A Nanobody Interface with an Archaeal Mrr Domain Protein

The target was a type IV restriction endonuclease Mrr domain-containing protein from a Thermoprotei archaeon, possibly a single domain of it.

Target sequence: MRDPANVSCGSELEEARDAVRRLLEGEGFKVELGGAVKGESGHEYKFDVVAWKKGRRICLDFAGPEKGTLLLAMAKALDVRDSDFLLLVRHAPSKLVEMLKGCKSFKAIPYEKLSDLLENLKSYLRSG

The binder was a nanobody of 119 residues, numbered here sequentially along the chain.

Starting sequence: QVQLVESGGGLVQAGGSLRLSCGASGTDFIIVLAGWYRQASGKQRELVASIHLLGDTVYADSVKGRFTISRDNAKNTVYLQMNSLKPEDTAVYYCKALVFYRVRLGFYWGQGTQVTVSS

A model of the two together, with the target as the first chain:
Amino acid sequence: MRDPANVSCGSELEEARDAVRRLLEGEGFKVELGGAVKGESGHEYKFDVVAWKKGRRICLDFAGPEKGTLLLAMAKALDVRDSDFLLLVRHAPSKLVEMLKGCKSFKAIPYEKLSDLLENLKSYLRSG
Amino acid sequence: QVQLVESGGGLVQAGGSLRLSCGASGTDFIIVLAGWYRQASGKQRELVASIHLLGDTVYADSVKGRFTISRDNAKNTVYLQMNSLKPEDTAVYYCKALVFYRVRLGFYWGQGTQVTVSS
């Protein structure tokens, strides 16, 4: 359960999710928080943010750097077709960041502060 | 390194049962997602059932209540129990699995096993 607690003490994730939603909406995407997308296997996957704009669908998840979380994110990325998958990784060690740069099934966006996340996401949206 | 091998196909009369197995020949791997697909002659391959790492399952409407997918993580094997078989279940059945091995995650297909249900 994600609560919109004080941004300095608790629901930093909720604040980040809302900020990402607003950024995407400002770029012309329709956004659904907690949206479900069906994979080719028939399994439905819940994403923190699902956004789409005329033939382009972006699925975004916030994650810590734990191996199990990353394994499940990679599985989602390989099972969900015709979408860009962004994994937003807070406090990612630099060794993990380098490993993830080689992954072609999704794009990992590391961040420490929300402002860095939004700058990197805006750059991604403009390049694609 | 990782090969998926199906077994358990064959000829069976309508109303009968078969159990398909999909095993992997390698070691030190994790099946993250596995499914059974079937292709009848002249038709497109279709999903029959799938099972995720934590046990969540999905079934095609045409097999719900008759087929059961399961997994044995210790044996790295995925099973499809097929009960109340009908002639329209006749097809080549393929195992497809998303496998984590060492530091790589990828999909693999088996070679297929024929299931023929006579009326």
């Amino acid at each position: 359960m994600r609560d919109p607690a004080n941004v300095s003490c608790g629901s930093e994730l909720e604040e980040a999710r809302d900020a990402v939603r607003r950024l995407l909406e400002g770029e012309g995407f329709k956004v659904e928080l907690g949206g479900a997308v069906k994979g080719e296997s028939g399994h439905e996957y819940k994403f923190d943010v699902v956004a789409w704009k005329k033939g382009r669908r972006i699925c975004l998840d916030f994650a810590g750097p734990e191996k199990g979380t990353l394994l499940l994110a990679m599985a989602k990325a390989l099972d969900v077709r015709d979408s860009d998958f962004l994994l937003l990784v807070r406090h990612a060690p630099s060794k993990l960041v380098e490993m993830l740069k080689g992954c072609k099934s999704f794009k990992a966006i590391p961040y420490e502060k929300l402002s860095d996340l939004l700058e990197n996401l805006k750059s991604y949206l403009r390049s694609g | 390194q990782v090969q998926l091998v199906e077994s358990g196909g064959g000829l069976v009369q309508a109303g009968g049962s078969l159990r398909l197995s999909c095993g992997a020949s390698g070691t030190d791997f994790i099946i993250v997602l596995a499914g059974w697909y079937r292709q009848a002659s002249g038709k497109q391959r279709e999903l029959v059932a799938s099972i995720h790492l934590l046990g969540d399952t999905v079934y095609a409407d045409s097999v719900k209540g008759r087929f059961t997918i399961s997994r044995d993580n210790a044996k790295n094997t995925v099973y499809l129990q097929m009960n109340s078989l009908k002639p329209e279940d006749t097809a080549v059945y393929y195992c497809k699995a998303l496998v984590f091995y060492r530091v790589r995650l990828g999909f693999y297909w088996g070679q297929g096993t024929q299931v023929t249900v006579s009326s």

The site on the target had two parts: loop residue S41 with the strand from G42 to K46, and a helical face running from K67 to D79. All structures and binding changes described here were computed, and none was measured. Each step was compared with the parent sequence, the best design up to that point.

The first step was I30T, at a binder CDR1 residue with no steady target contact. Computed binding stayed about the same, and the parent was kept. Threonine made no steady contact either, although binder L53 gained one with target L72. A side chain outside the interface probably had little to gain or lose by becoming polar.

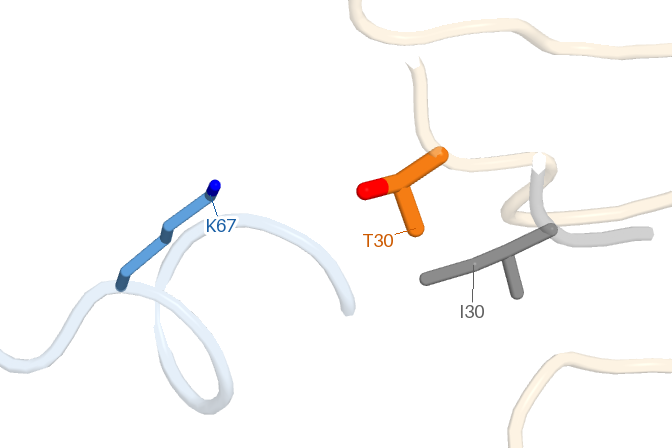
I30T near target K67, with the old side chain gray, the new one orange and the target blue. In every panel, a dashed line is a polar contact in that particular model; the text counts only contacts that most of the models share.

Next, L33I in CDR1 was paired with I51F in CDR2. L33 had packed against target S41 and D79, while I51 only grazed target H43. The pair was predicted to impair binding, and no reliable pose emerged. Branching near the backbone at 33 or added bulk at 51 could have been responsible.

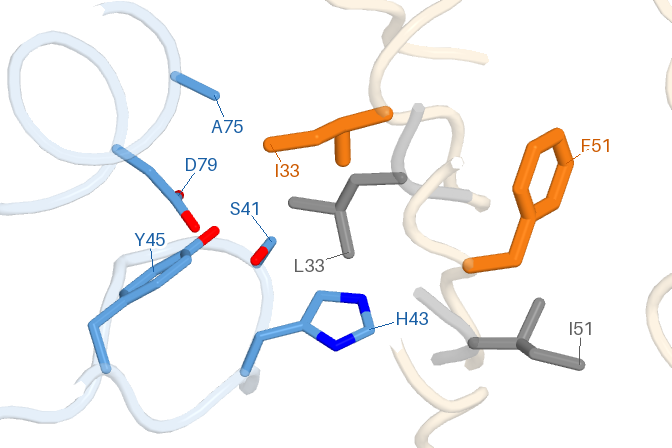
L33I and I51F with target S41, H43, Y45, A75 and D79.

The third step combined D56E in CDR2 with L105M in CDR3. D56 had scarcely reached target H43, and L105 had rested on target L71, M74 and L78. This variant scored above the parent and replaced it. E56 packed against H43, and M105 added target A75 to the leucine's contacts, while binder F100 lost target K67. Both new side chains were longer, and flexible methionine plausibly suited the hydrophobic helix, but neither replacement could be credited alone.

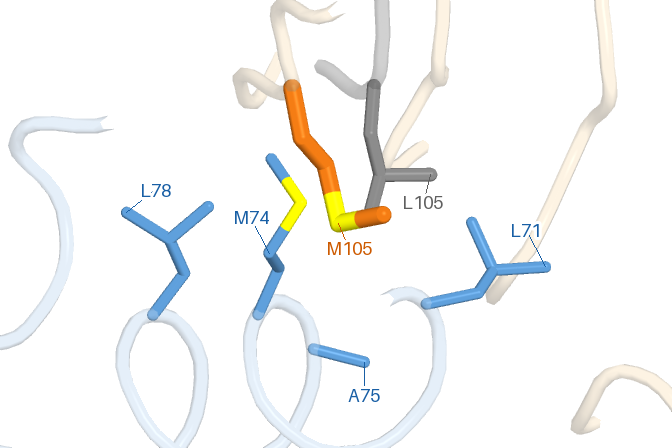
L105M with target L71, M74, A75 and L78.

F107L altered a CDR3 residue that lay against target L78 and D79. Computed binding went down. Leucine lost these contacts and only brushed target R81, suggesting that the broad aromatic ring had covered a surface the smaller side chain could not.

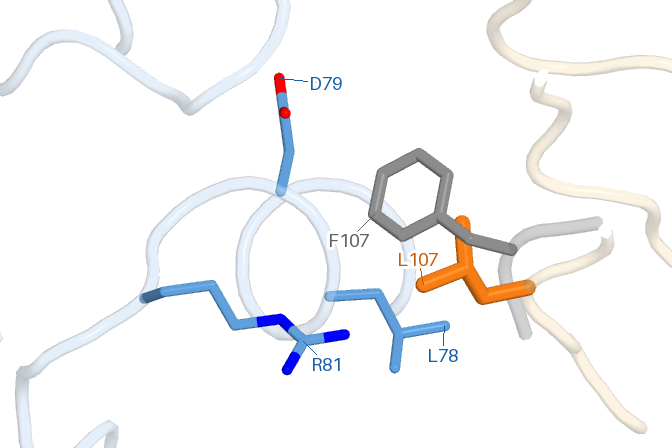
F107L with target L78, D79 and R81.

L33D was then combined with G106I in CDR3. L33 now touched target S41, H43 and D79, and G106 lightly touched target L78. The variant was far less likely to bind, by the model, and had no dependable pose. Aspartate may have been repelled by D79, or isoleucine may have strained a loop that relied on glycine's flexibility.

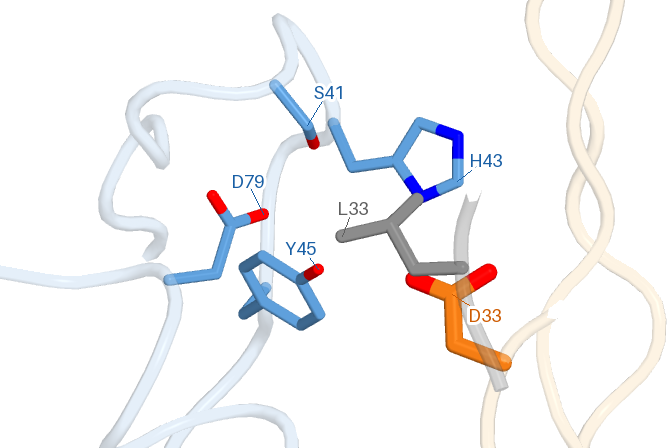
L33D with target S41, H43, Y45 and D79.

The next step made M105Q and F107W together. M105 had covered target L71, M74, A75 and L78, and F107 had met L78 and D79. The pair scored far below the parent, and the model could not place it with confidence. A polar amide would be expected to suit the hydrophobic helix poorly, though the larger tryptophan ring could also have been at fault.

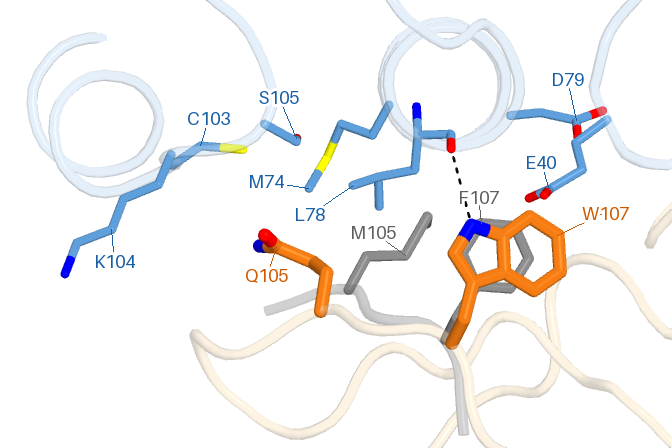
M105Q and F107W with target residues including M74, L78 and D79.

I51T changed the CDR2 residue that just grazed target H43. Predicted binding was essentially unchanged, and the parent stayed. Threonine made the same faint contact. Nearby, binder S50 and H52 lost hydrogen bonds to the target's S41 backbone and Y45, respectively, while binder S50, H52 and L53 gained packing on target H43, L72 and G68. These shifts may have offset one another.

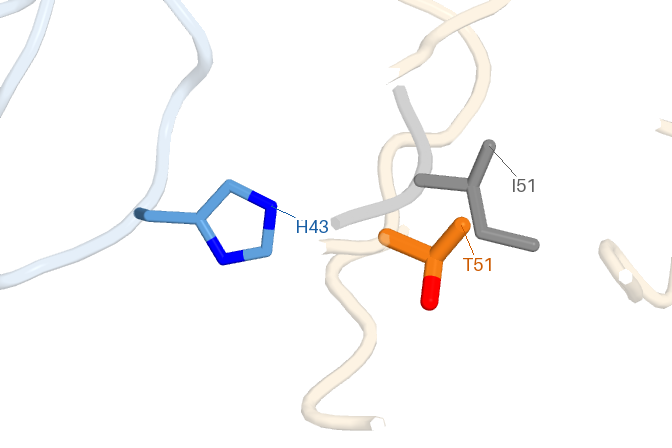
I51T with target H43.

L53A in CDR2 was tried with G106V. The old residues had only faint contacts, L53 with target L71 and G106 with target L78. The model predicted impaired binding. Neither new residue touched the target steadily, and such small contact losses explained little. Both variants that filled position 106 had fared worse, hinting at a role for glycine in the loop's shape, but each carried another replacement.

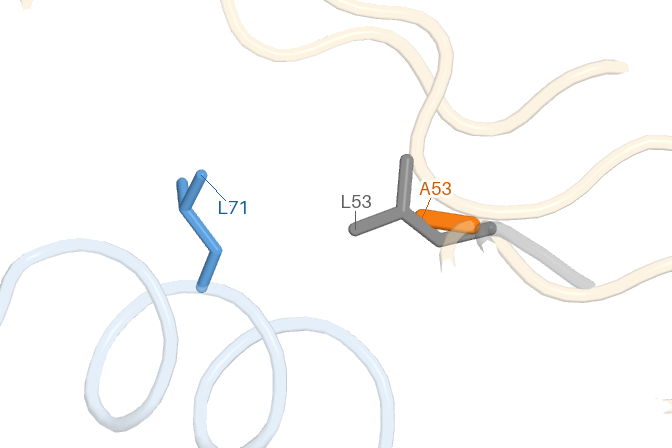
L53A with target L71.

L33T, made alone, replaced the leucine that packed against target S41, H43 and D79. Computed binding fell sharply, and no convincing pose was found. The loss belonged to position 33 itself, where a shorter, more polar side chain probably failed to fill the space between the target's strand and helix.

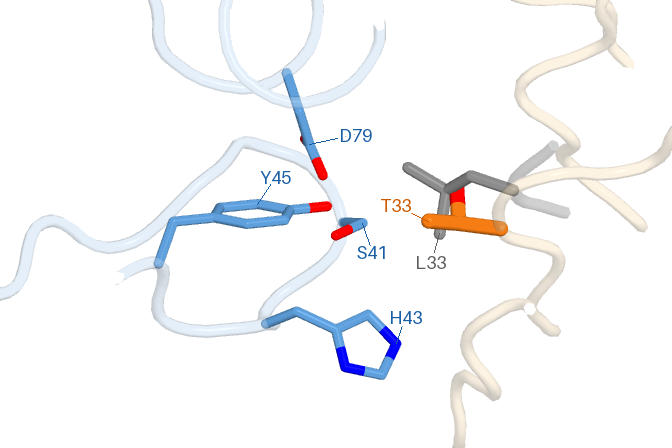
L33T with target S41, H43, Y45 and D79.

V58N changed a CDR2 residue that had rested on target G42 and H43. It was predicted to improve binding, and the variant became the parent sequence. Asparagine packed against target H43 and E44 and formed hydrogen bonds with H43 and the E44 backbone. Its amide could pair with polar groups along the strand as valine could not, a likely source of the gain. The pose also shifted: binder I30 and V32 gained helix contacts, L33 left target S41 and D79, and S50 lost its bond to the S41 backbone.

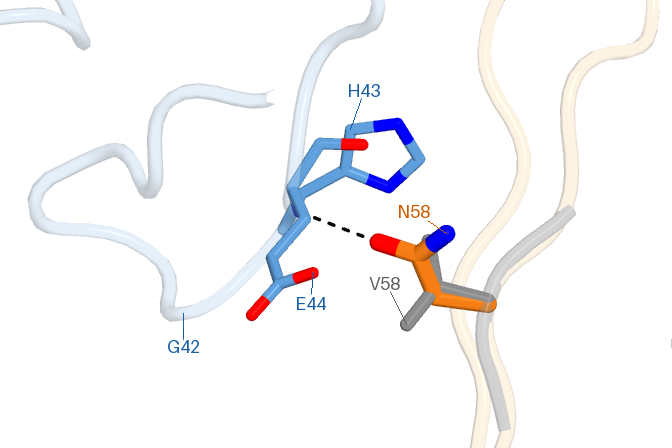
V58N with target G42, H43 and E44, the old binder laid onto the new pose.

H52A removed a CDR2 ring that packed against target Y45 and L72. The variant scored about level with the parent and was not adopted. Alanine barely reached target H43 and L72, binder V32 lost L72, and binder E56 lost a hydrogen bond to H43. The contacts did not explain this tolerance, but the ring appeared dispensable.

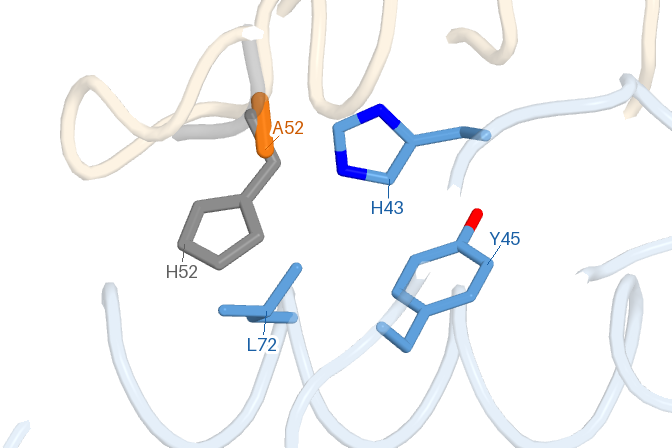
H52A with target H43, Y45 and L72.

L53R and L54Q followed, both in CDR2. L53 had lain against target G68 and L71, and L54 against target L72. Together they were predicted to impair binding severely. Arginine made no steady contact, and glutamine hardly touched L72. Binder V32 lost target L72 and A75, while L33 and S50 regained their earlier contacts. Charged and polar groups had probably loosened the hold on the hydrophobic helix.

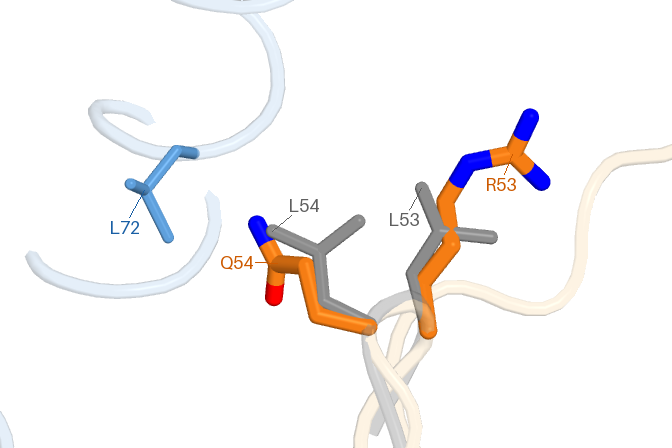
L53R and L54Q with target L72, the old binder laid onto the new pose.

L33S replaced a leucine whose packing in this parent was confined to target H43. The variant was much less likely to bind, by the model, and yielded no trustworthy pose. Isoleucine, aspartate, threonine and serine had all appeared here in poorer designs. Leucine's size and shape thus seemed to matter more than its contacts suggested, perhaps by supporting the neighboring binder loops.

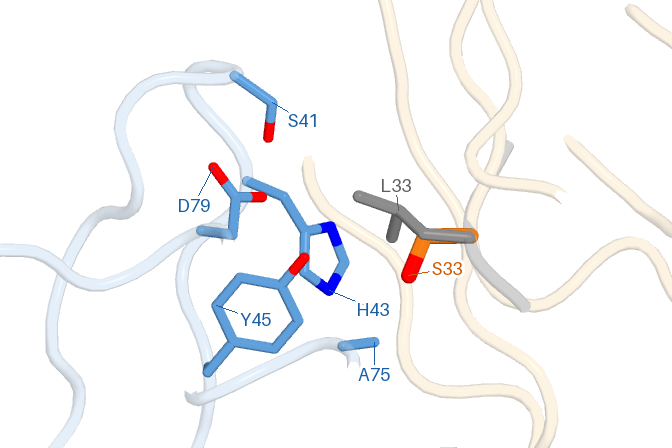
L33S with target S41, H43, Y45, A75 and D79.

E56P acted on a glutamate that hydrogen-bonded to target H43 and the K46 backbone and also packed against K46. Computed binding dropped steeply, leaving the pose uncertain. Proline could not make those side-chain bonds, and its rigid ring may also have distorted CDR2.

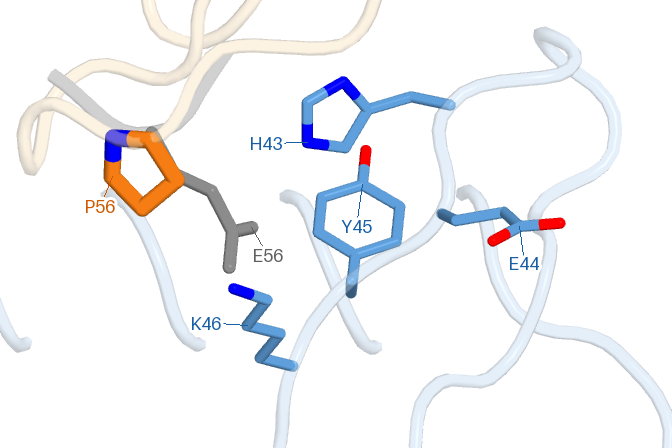
E56P with target H43, E44, Y45 and K46, the variant laid onto the earlier design's pose.

L54N changed only the leucine that rested on target L72. It scored far below the parent. Asparagine had no steady target contact, binder V32 lost target L72 and A75, and binder L53 lost target G68. As with the earlier glutamine, an amide here accompanied a retreat from the helix, suggesting that hydrophobic packing at 54 held its neighbors in place.

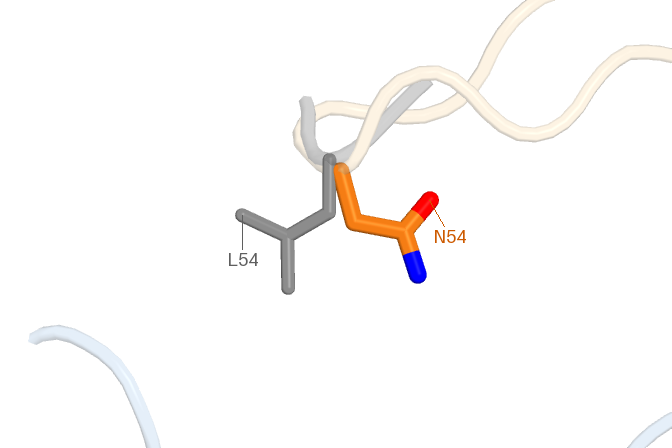
L54N, with the old binder laid onto the new pose and no target residue close enough to be drawn.

S50T added a methyl group to a CDR2 serine that packed against target H43 and hydrogen-bonded to it. Computed binding hardly moved, and the parent was retained. Threonine preserved both interactions, presumably because it kept a hydroxyl on a small side chain. Elsewhere, binder F107 gained target D79, while binder V32 lost target L72, and E56 and N58 each gave up an interaction with H43.

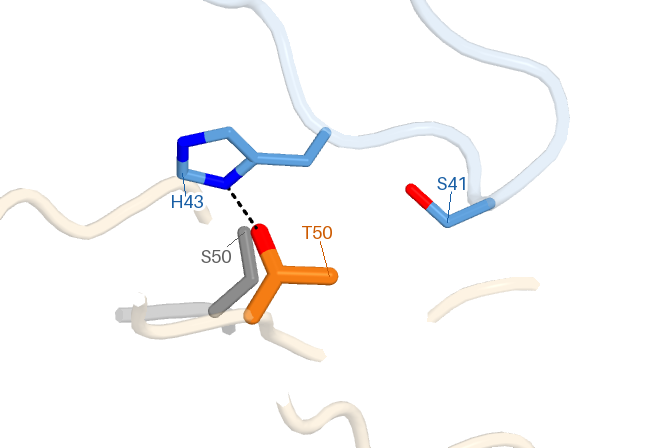
S50T with target S41 and H43.

S50Y replaced the same serine, the partner of target H43. It was predicted to impair binding greatly, and no pose could be assigned with confidence. Tyrosine also carried a hydroxyl, but at the end of a large ring that probably could not fit where serine and threonine had.

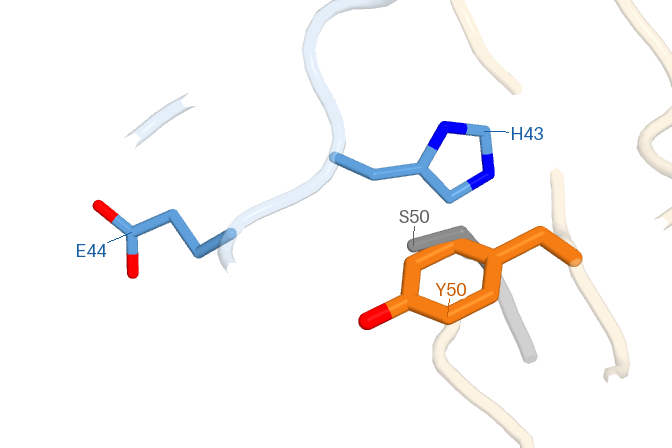
S50Y with target H43 and E44.

The best design overall carried D56E, L105M and V58N. It scored far above the starting sequence, although its predicted interface was only moderately confident.

Final sequence: QVQLVESGGGLVQAGGSLRLSCGASGTDFIIVLAGWYRQASGKQRELVASIHLLGETNYADSVKGRFTISRDNAKNTVYLQMNSLKPEDTAVYYCKALVFYRVRMGFYWGQGTQVTVSS

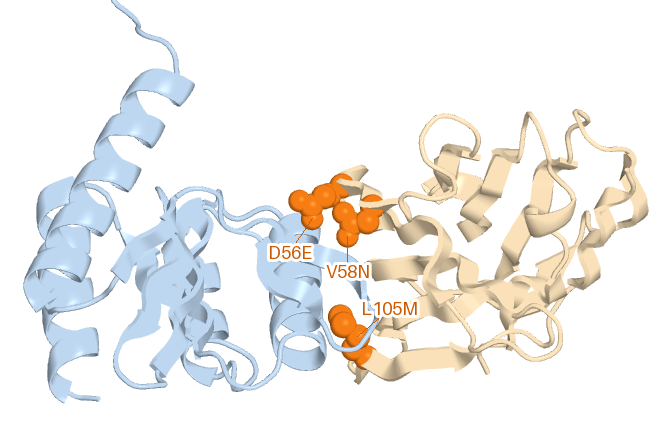
The final complex, with the target pale blue, the binder pale orange and the side chains that differ from the start as orange spheres.

Along the target's strand, the predictions favored polar partners for H43 and the backbone of E44 and K46. On the binder, this meant a small hydroxyl side chain at 50, glutamate at 56 and asparagine at 58. Against the helical patch of L71, L72, M74, A75 and L78, they favored hydrophobic side chains, notably binder L54 and M105, with V32, L53, L98 and F100 also in contact. They also favored keeping binder L33, F107 and, less certainly, G106, whereas positions 30, 51 and 52 each tolerated a smaller residue. The changes to avoid were small or polar residues at 33, polar groups facing the hydrophobic helix, proline at 56 and a bulky ring at 50.